Q: What is the target, and where does the binder sit?

A: It is a WXG100 family type VII secretion target from Pseudonocardia. The binder, a nanobody, is modelled against a mostly helical site that mixes hydrophobic and charged side chains.

Q: The target sequence is: MTDYPPATMRVSPRALPAMRAAYDRALDDLGAELRALRDVGHLAGPWLGDPVSQETFEFYNRRVMDAPDGPYHALLAYEAELVRVRDQLATMEADYRRTEGENVELWGRRL

The starting nanobody is: EVQLVESGGGLVQAGGSLRLSCVASGIDLNGRVMAWYRQPPGNERDWVATINYARTDYADSVKGRFTVSRDNAKNTLYLQMNSLEPEDTATYYCWDHTARIWGQGTLVTVSS

Computed backbone of the complex, before any changes:
């Protein structure tokens, strides 16, 4: 397996922790958005007292959240791609740290 | 050339369990967005569960009773169904988001 992400990208070893951390934050933000989207549909259902609100809730769940070709499942596909890249960066970061730790031990220095 | 084949459906009494399988060919399931849908007799196809690289998600009606999982070595998606109810009676379909394909479906009948 290559040490580089799937995109044709060259990454400085010193930039790896910041890049991996940026992906972690993006995944956290996306995860929060995905949970909020599901919660909107869930919370709205028990509270609907009028036909317009009930129709809006049903459309949201069926077309936005549940539909196989809808926006929620598209966001899940995007999340899967971000995880793939983050995991590759994390692997590269771990390999770099191991190599650097071995060099520090050999020369008697710590970073 | 991508194909999904569901199996494991059948007749089961209320309270019982059943495991559905969806064997994929022409794609590698690892990390893909895959889902289970079901179509009760005379009704539209309803979402049941979805799995991707990071998470699983379930319809409220099945949460806590159904578990979606996959075995990448066997290129197979599973739906473990516990505490089955007559309302779970439906044809269950496997869906792959990337390829935009359905399987042929497997019928589950839950008797009271």
């Amino acid at each position: 397996m290559t040490d580089y992400p799937p995109a044709t990208m060259r990454v400085s070893p010193r930039a790896l922790p910041a890049m991996r951390a940026a992906y972690d934050r993006a995944l956290d933000d996306l995860g929060a958005e995905l949970r909020a989207l599901r919660d909107v549909g869930h919370l709205a259902g028990p509270w609907l007292g009028d036909p317009v609100s009930q129709e809006t809730f049903e459309f949201y769940n069926r077309r936005v959240m549940d539909a196989p070709d809808g926006p929620y499942h598209a966001l899940l596909a995007y999340e899967a791609e971000l995880v793939r890249v983050r995991d590759q960066l994390a692997t590269m970061e771990a390999d770099y740290r191991r190599t650097e730790g071995e060099n520090v031990e050999l020369w008697g220095r710590r970073l | 050339e991508v194909q999904l084949v569901e199996s494991g459906g059948g007749l089961v009494q209320a309270g019982g369990s059943l495991r559905l399988s969806c064997v994929a060919s022409g794609i590698d399931l690892n990390g893909r967005v895959m889902a289970w849908y079901r179509q009760p007799p005379g009704n539209e196809r309803d979402w049941v569960a979805t799995i991707n690289y990071a998470r699983t998600d379930y319809a409220d009606s099945v949460k806590g009773r159904f578990t979606v999982s996959r075995d990448n070595a066997k290129n197979t998606l599973y739906l473990q169904m516990n505490s089955l109810e007559p309302e779970d009676t439906a044809t269950y379909y496997c869906w792959d988001h990337t390829a935009r394909i359905w399987g042929q479906g497997t019928l589950v009948t839950v008797s009271s």

How are its variants judged?

A: Structures and outcomes alike are computed predictions, not measurements. Numbering runs sequentially along each chain, without an antibody scheme.

Q: In CDR2, binder Asn52 hydrogen-bonds to target Glu79 and the Leu76 backbone. What does N52S do?

A: The modelled interface improves, and N52S is kept. Ser52 rests against Leu76 without either bond, so its smaller size may be what helps.

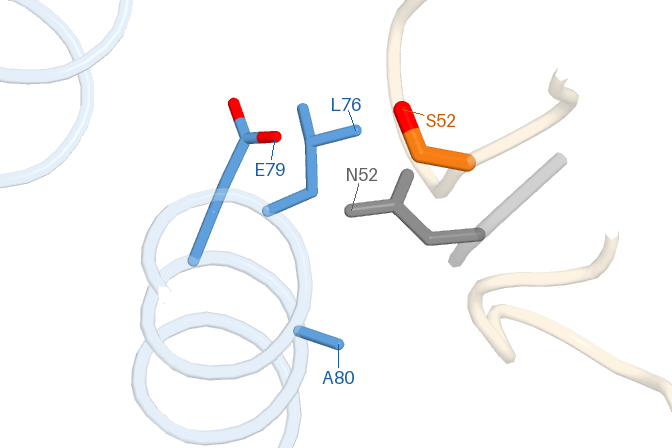
N52S near target Leu76, Glu79 and Ala80, with the old side chain gray, the new one orange and target residues blue. Dashes in these pictures mark polar contacts in a single prediction; the text follows the consensus of the predictions, so the two can differ.

Q: Binder Val33 touches target Leu76 and Ala77, Asp57 hydrogen-bonds to target Tyr72, and CDR3's His97 meets target His73. What about V33A, D57S and H97F?

A: This is a poorer predicted binder than the best design so far. Phe97 adds target Pro68, but Ala33 loses Ala77 and Ser57 loses Tyr72, perhaps outweighing that gain.

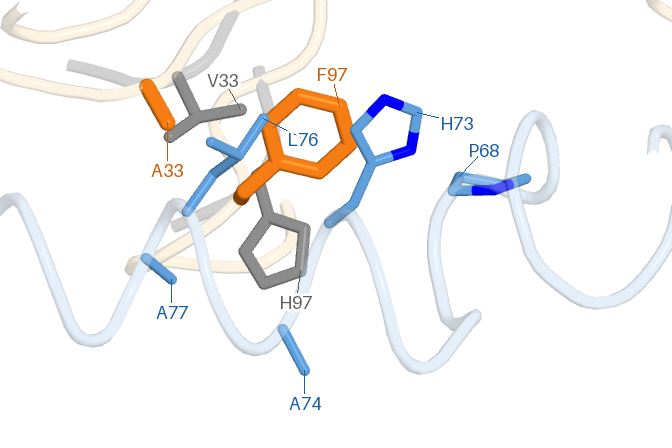
H97F and V33A near target Pro68, His73, Leu76 and Ala77.

Q: Binder Gly31 and Ala54 graze target Ala80 and Glu79, respectively. Binder Arg55 touches target Leu34 and Leu76 and pairs with Glu79, close to Arg35. And G31N, A54S and R55I?

A: They are computed to be favorable and join N52S in the best design so far. Asn31 reaches target Val83, Ser54 hydrogen-bonds to Glu79, and Ile55 nestles among target Leu34, Arg35, Arg38 and Leu76. Replacing charge repulsion with hydrophobic packing plausibly helps, though no substitution is isolated.

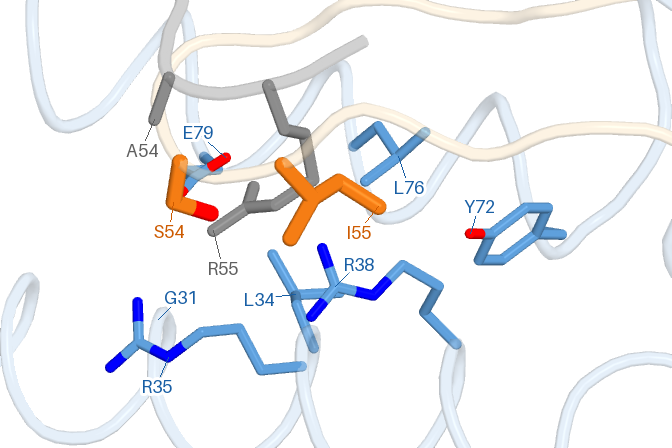
R55I and A54S near target Leu34, Arg35, Arg38, Leu76 and Glu79.

Q: What of V33I, S52V and S54K, where the old residues touch target Leu76, Ala77 and Glu79?

A: The modelled interface deteriorates sharply. The pose shifts, with Ile33 and Val52 off Leu76 and Lys54 pairing with target Asp87. The larger side chains may not fit the earlier arrangement.

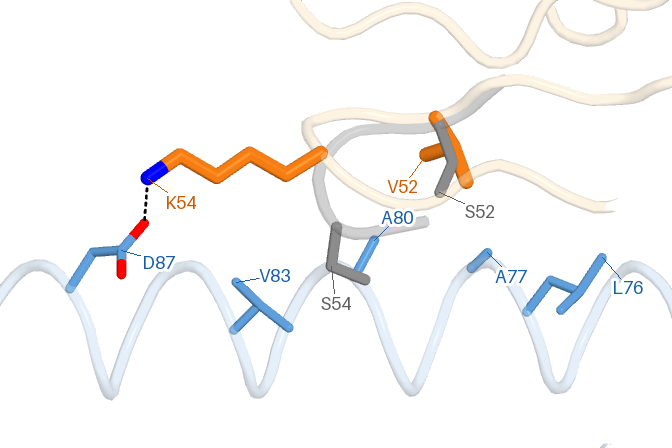
S54K and S52V near target Ala80 and Asp87, with the old binder laid onto the new pose.

Q: Binder Ser52 meets target Leu76, Thr56 bonds through its backbone to target Arg38, and His97 touches target His73 and Ala77. What follows from S52P, T56I and H97Y?

A: A far poorer predicted binder results. It has no reliable placement, so contacts cannot explain why.

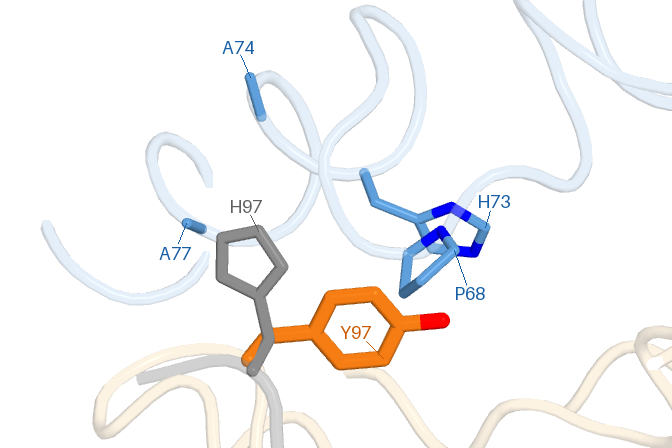
H97Y near target Pro68, His73 and Ala77.

Q: How about N31T, D57S and H97F, at contacts with target Val83, Arg38, Tyr72, His73 and Ala77?

A: The combination is computed to be unfavorable. Thr31 keeps Val83 and Phe97 trades Ala77 for target Pro68. Ser57 again lacks the Tyr72 bond, a possible cause.

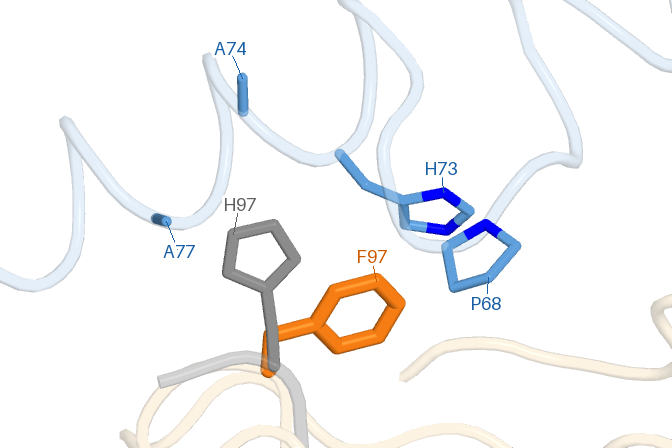
H97F near target Pro68, His73 and Ala77.

Q: Binder Tyr53 lies against target Glu79 and Val83 and hydrogen-bonds to Arg86. Thr56 bonds to target Arg38, and Arg100 brushes target Asp69. What do Y53R, T56N and R100K do?

A: The modelled interface deteriorates. Asn56 keeps the backbone bond, Lys100 has no lasting contact, and Arg53 pairs with Glu79 but loses Arg86. Tyrosine may suit that mixed surface better.

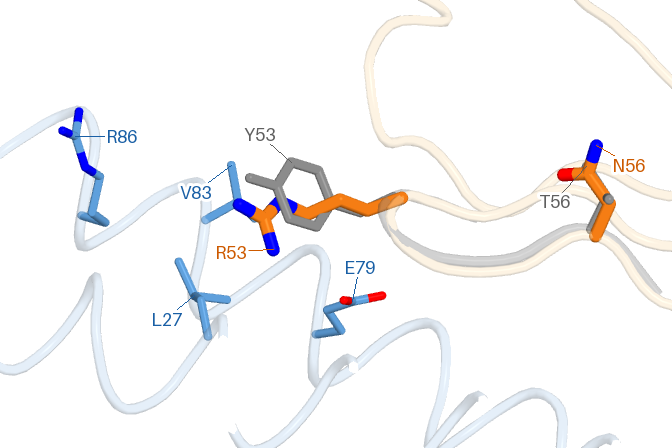
Y53R and T56N with target Leu27, Glu79, Val83 and Arg86.

Q: And H97T alone, where histidine touches target His73 and Ala77?

A: The prediction is essentially unchanged, so His97 stays. Thr97 retains His73, suggesting that the ring is dispensable.

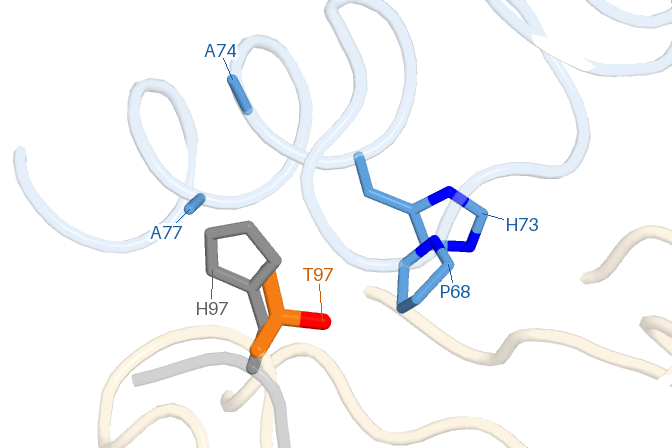
H97T near target His73 and Ala77.

Q: Binder Thr50 hydrogen-bonds to target His73, Tyr53 to target Arg86, and Ile55 sits by target Leu34 and Arg35. What about T50I, Y53F and I55R?

A: They are computed to be strongly unfavorable. Ile50 and Phe53 lack the hydroxyls for those bonds, while Arg55 regains target Glu79 but gives up most of isoleucine's packing. Any of these losses could matter.

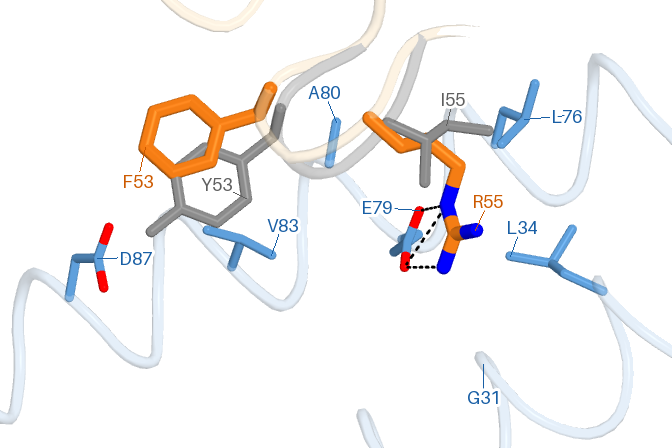
I55R and Y53F near target Leu76, Glu79 and Val83, with the old binder laid onto the new pose.

Q: Binder Asp57 touches target Arg38 and bonds to Tyr72. What does D57E do?

A: It makes a poorer predicted binder. Glu57 loses the Tyr72 bond and approaches the like-charged target Asp39. The extra methylene probably misplaces the carboxylate.

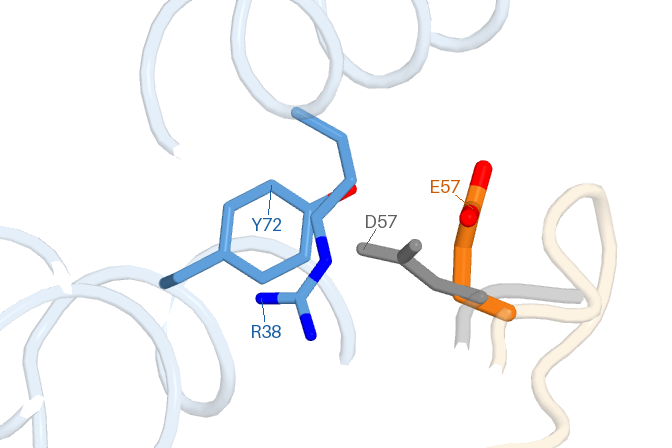
D57E near target Arg38 and Tyr72.

Q: What of V33A, S52G and H97F, whose old residues cover target Leu76, Ala77 and His73?

A: The modelled interface holds level, and none is kept. Ala33 retains Leu76, Gly52 loses steady contact, and Phe97 adds target Pro68. This tolerance points toward D57S as the liability in the earlier Phe97 variants.

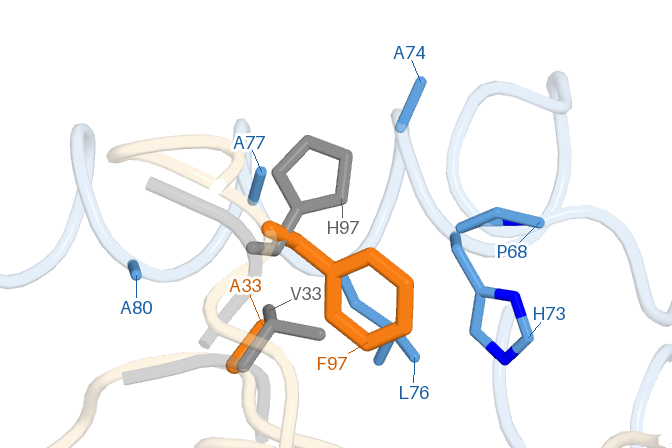
H97F and V33A near target Pro68, His73, Leu76 and Ala77.

Q: In CDR1, Asn31 rests on target Val83. And N31L?

A: It is computed to be neutral, so Asn31 stays. Leu31 also reaches target Arg84, apparently to little effect.

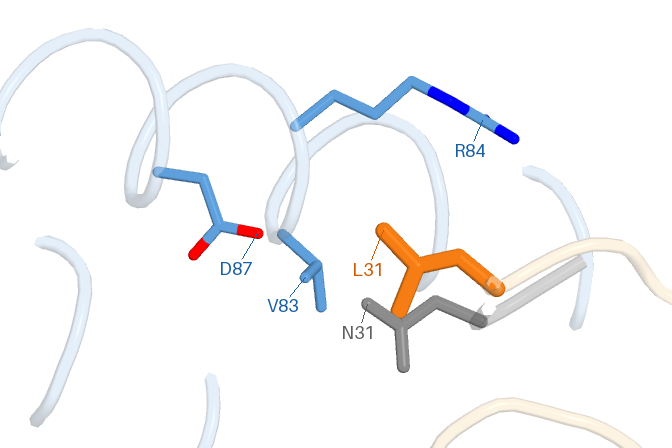
N31L near target Val83, Arg84 and Asp87.

Q: Binder Tyr53, Ser54 and Asp57 hydrogen-bond to target Arg86, Glu79 and Tyr72, respectively. How do Y53R, S54D and D57N fare?

A: The modelled interface deteriorates badly. Asn57 keeps its bond. Arg53 and Asp54 form salt bridges with target Glu79 and Arg35, but sit near like charges on Arg86 and Glu79, respectively, so repulsion may outweigh attraction.

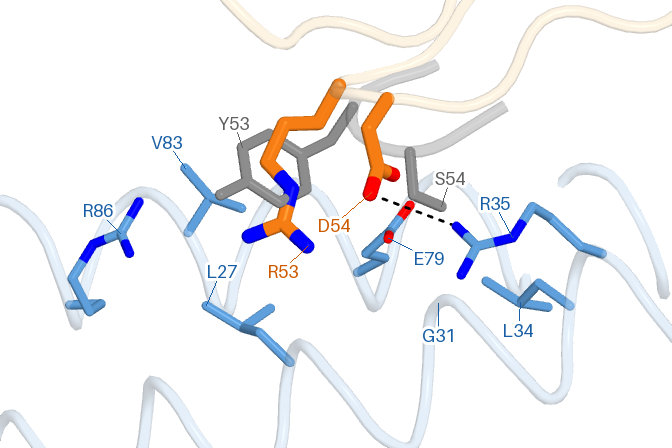
Y53R and S54D near target Arg35, Glu79 and Arg86.

Q: Binder Ala35 skims target His73, while Ser52 and Ile55 share target Leu76. What about A35Q, S52V and I55Y?

A: This variant is a much poorer predicted binder. No dependable pose emerges, so crowding by the larger side chains is only a guess.

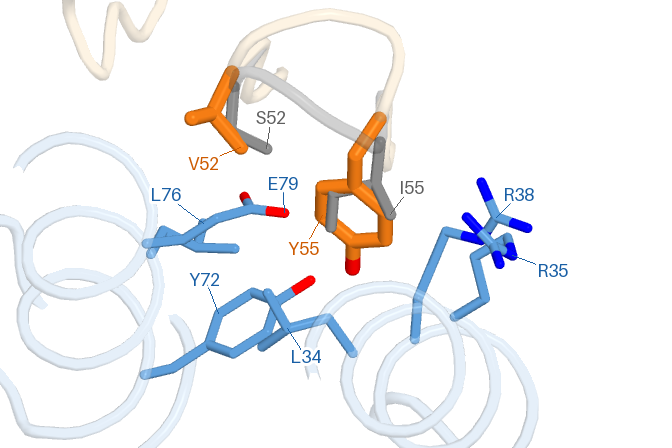
I55Y and S52V near target Leu34, Arg38 and Leu76, with the variant laid onto the earlier pose.

Q: Binder Trp95 lies on target Pro68, while Tyr53 and Asp57 bond to target Arg86 and Tyr72. What do Y53V, D57L and W95M do?

A: Together they are computed to be highly unfavorable. Val53 and Leu57 still touch the target without those bonds, and Met95 leaves Pro68. Polar and aromatic losses may both contribute.

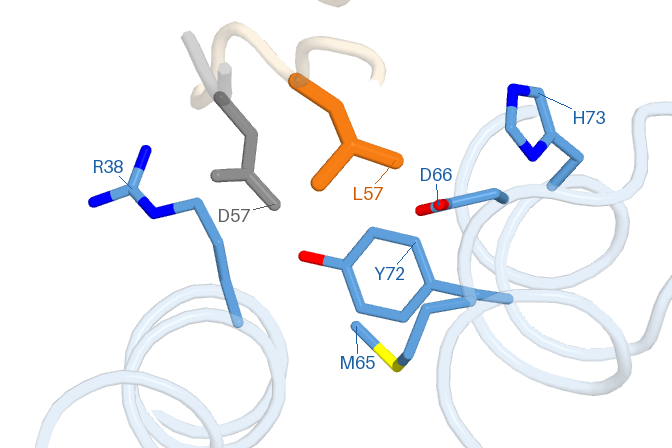
D57L near target Arg38 and Tyr72.

Q: And H97Q, at the contact with target His73 and Ala77?

A: Predicted binding is about the same, and His97 remains. Gln97 keeps His73, which seems sufficient here.

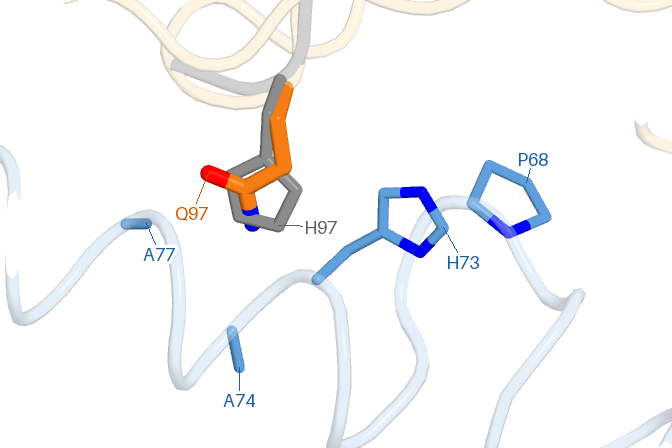
H97Q near target His73 and Ala77.

Q: What of V33W, S54D and W95M, at contacts with target Leu76, Ala77, Glu79 and Pro68?

A: The modelled interface deteriorates severely. Without a trustworthy pose, the bulk of Trp33 and the charge of Asp54 are only possible causes.

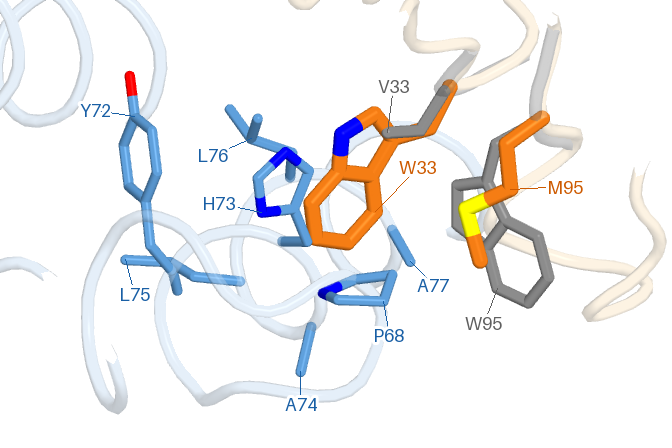
V33W and W95M near target Pro68, Leu76 and Ala77, with the variant laid onto the earlier pose.

Q: What does W95V do alone, where tryptophan meets target Pro68?

A: It is computed to be unfavorable. Val95 makes no stable contact, and binder Val33 and His97 lose target Ala77. Valine is probably too short to replace a broad ring against proline.

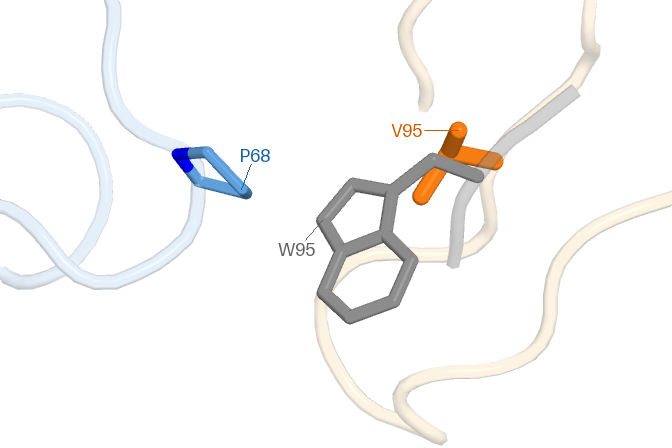
W95V with target Pro68.

Q: Binder Thr50, Asp57 and Trp95 engage target His73, Tyr72 and Pro68, respectively. How about T50I, D57F and W95M?

A: The result is a far poorer predicted binder that cannot be placed reliably. Removing hydrogen-bonding groups along with the tryptophan may be responsible, but no contacts confirm it.

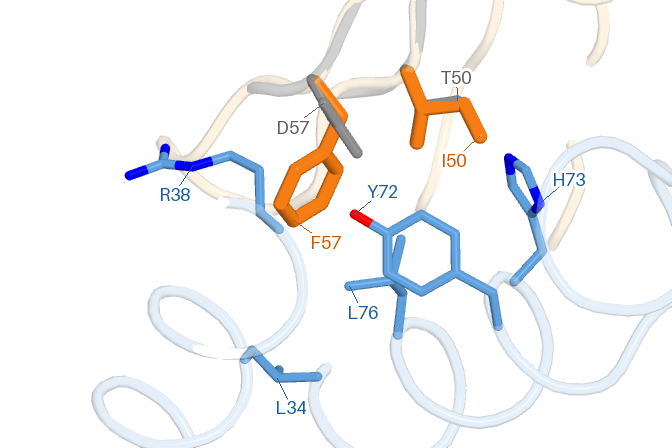
D57F and T50I near target Arg38, Tyr72 and His73, with the variant laid onto the earlier pose.

Q: Which design is best overall?

A: The one carrying G31N, N52S, A54S and R55I. It is a better predicted binder than the start, with moderate confidence in its modelled interface.

Its sequence is: EVQLVESGGGLVQAGGSLRLSCVASGIDLNNRVMAWYRQPPGNERDWVATISYSITDYADSVKGRFTVSRDNAKNTLYLQMNSLEPEDTATYYCWDHTARIWGQGTLVTVSS

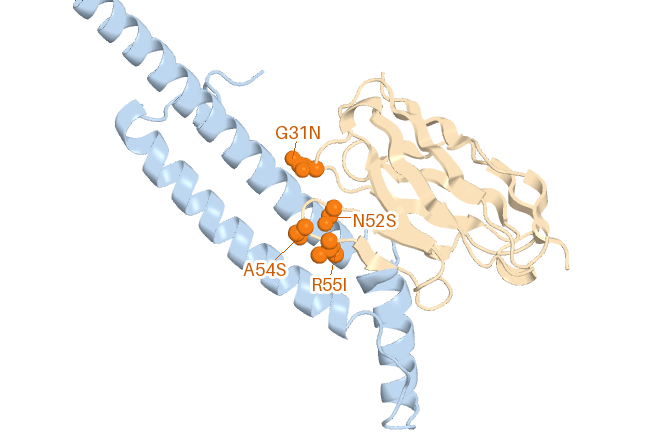
The final complex, with the target pale blue, the binder pale orange and side chains that differ from the start as orange spheres.

Q: What does this target want from a binder?

A: The predictions favor a CDR2 that combines packing with well-placed hydrogen bonds. That means a small residue at binder position 52 beside target Leu76, and aspartate at 57 reaching target Tyr72. With less certainty, since they change only in groups, they favor hydrophobic Ile55 between target Leu34 and Leu76, and hydroxyls on binder Thr50, Tyr53 and Ser54 for target His73, Arg86 and Glu79.

They also favor binder Trp95 against target Pro68, which framework Tyr37 and Trp102 touch as well. Binder positions 31 and 97 tolerate some variety. The predictions argue against lengthening Asp57 or shrinking Trp95 and, more tentatively, against bulk at binder positions 33 and 52 or charges at 53 through 55, where the target's acidic and basic residues lie close together.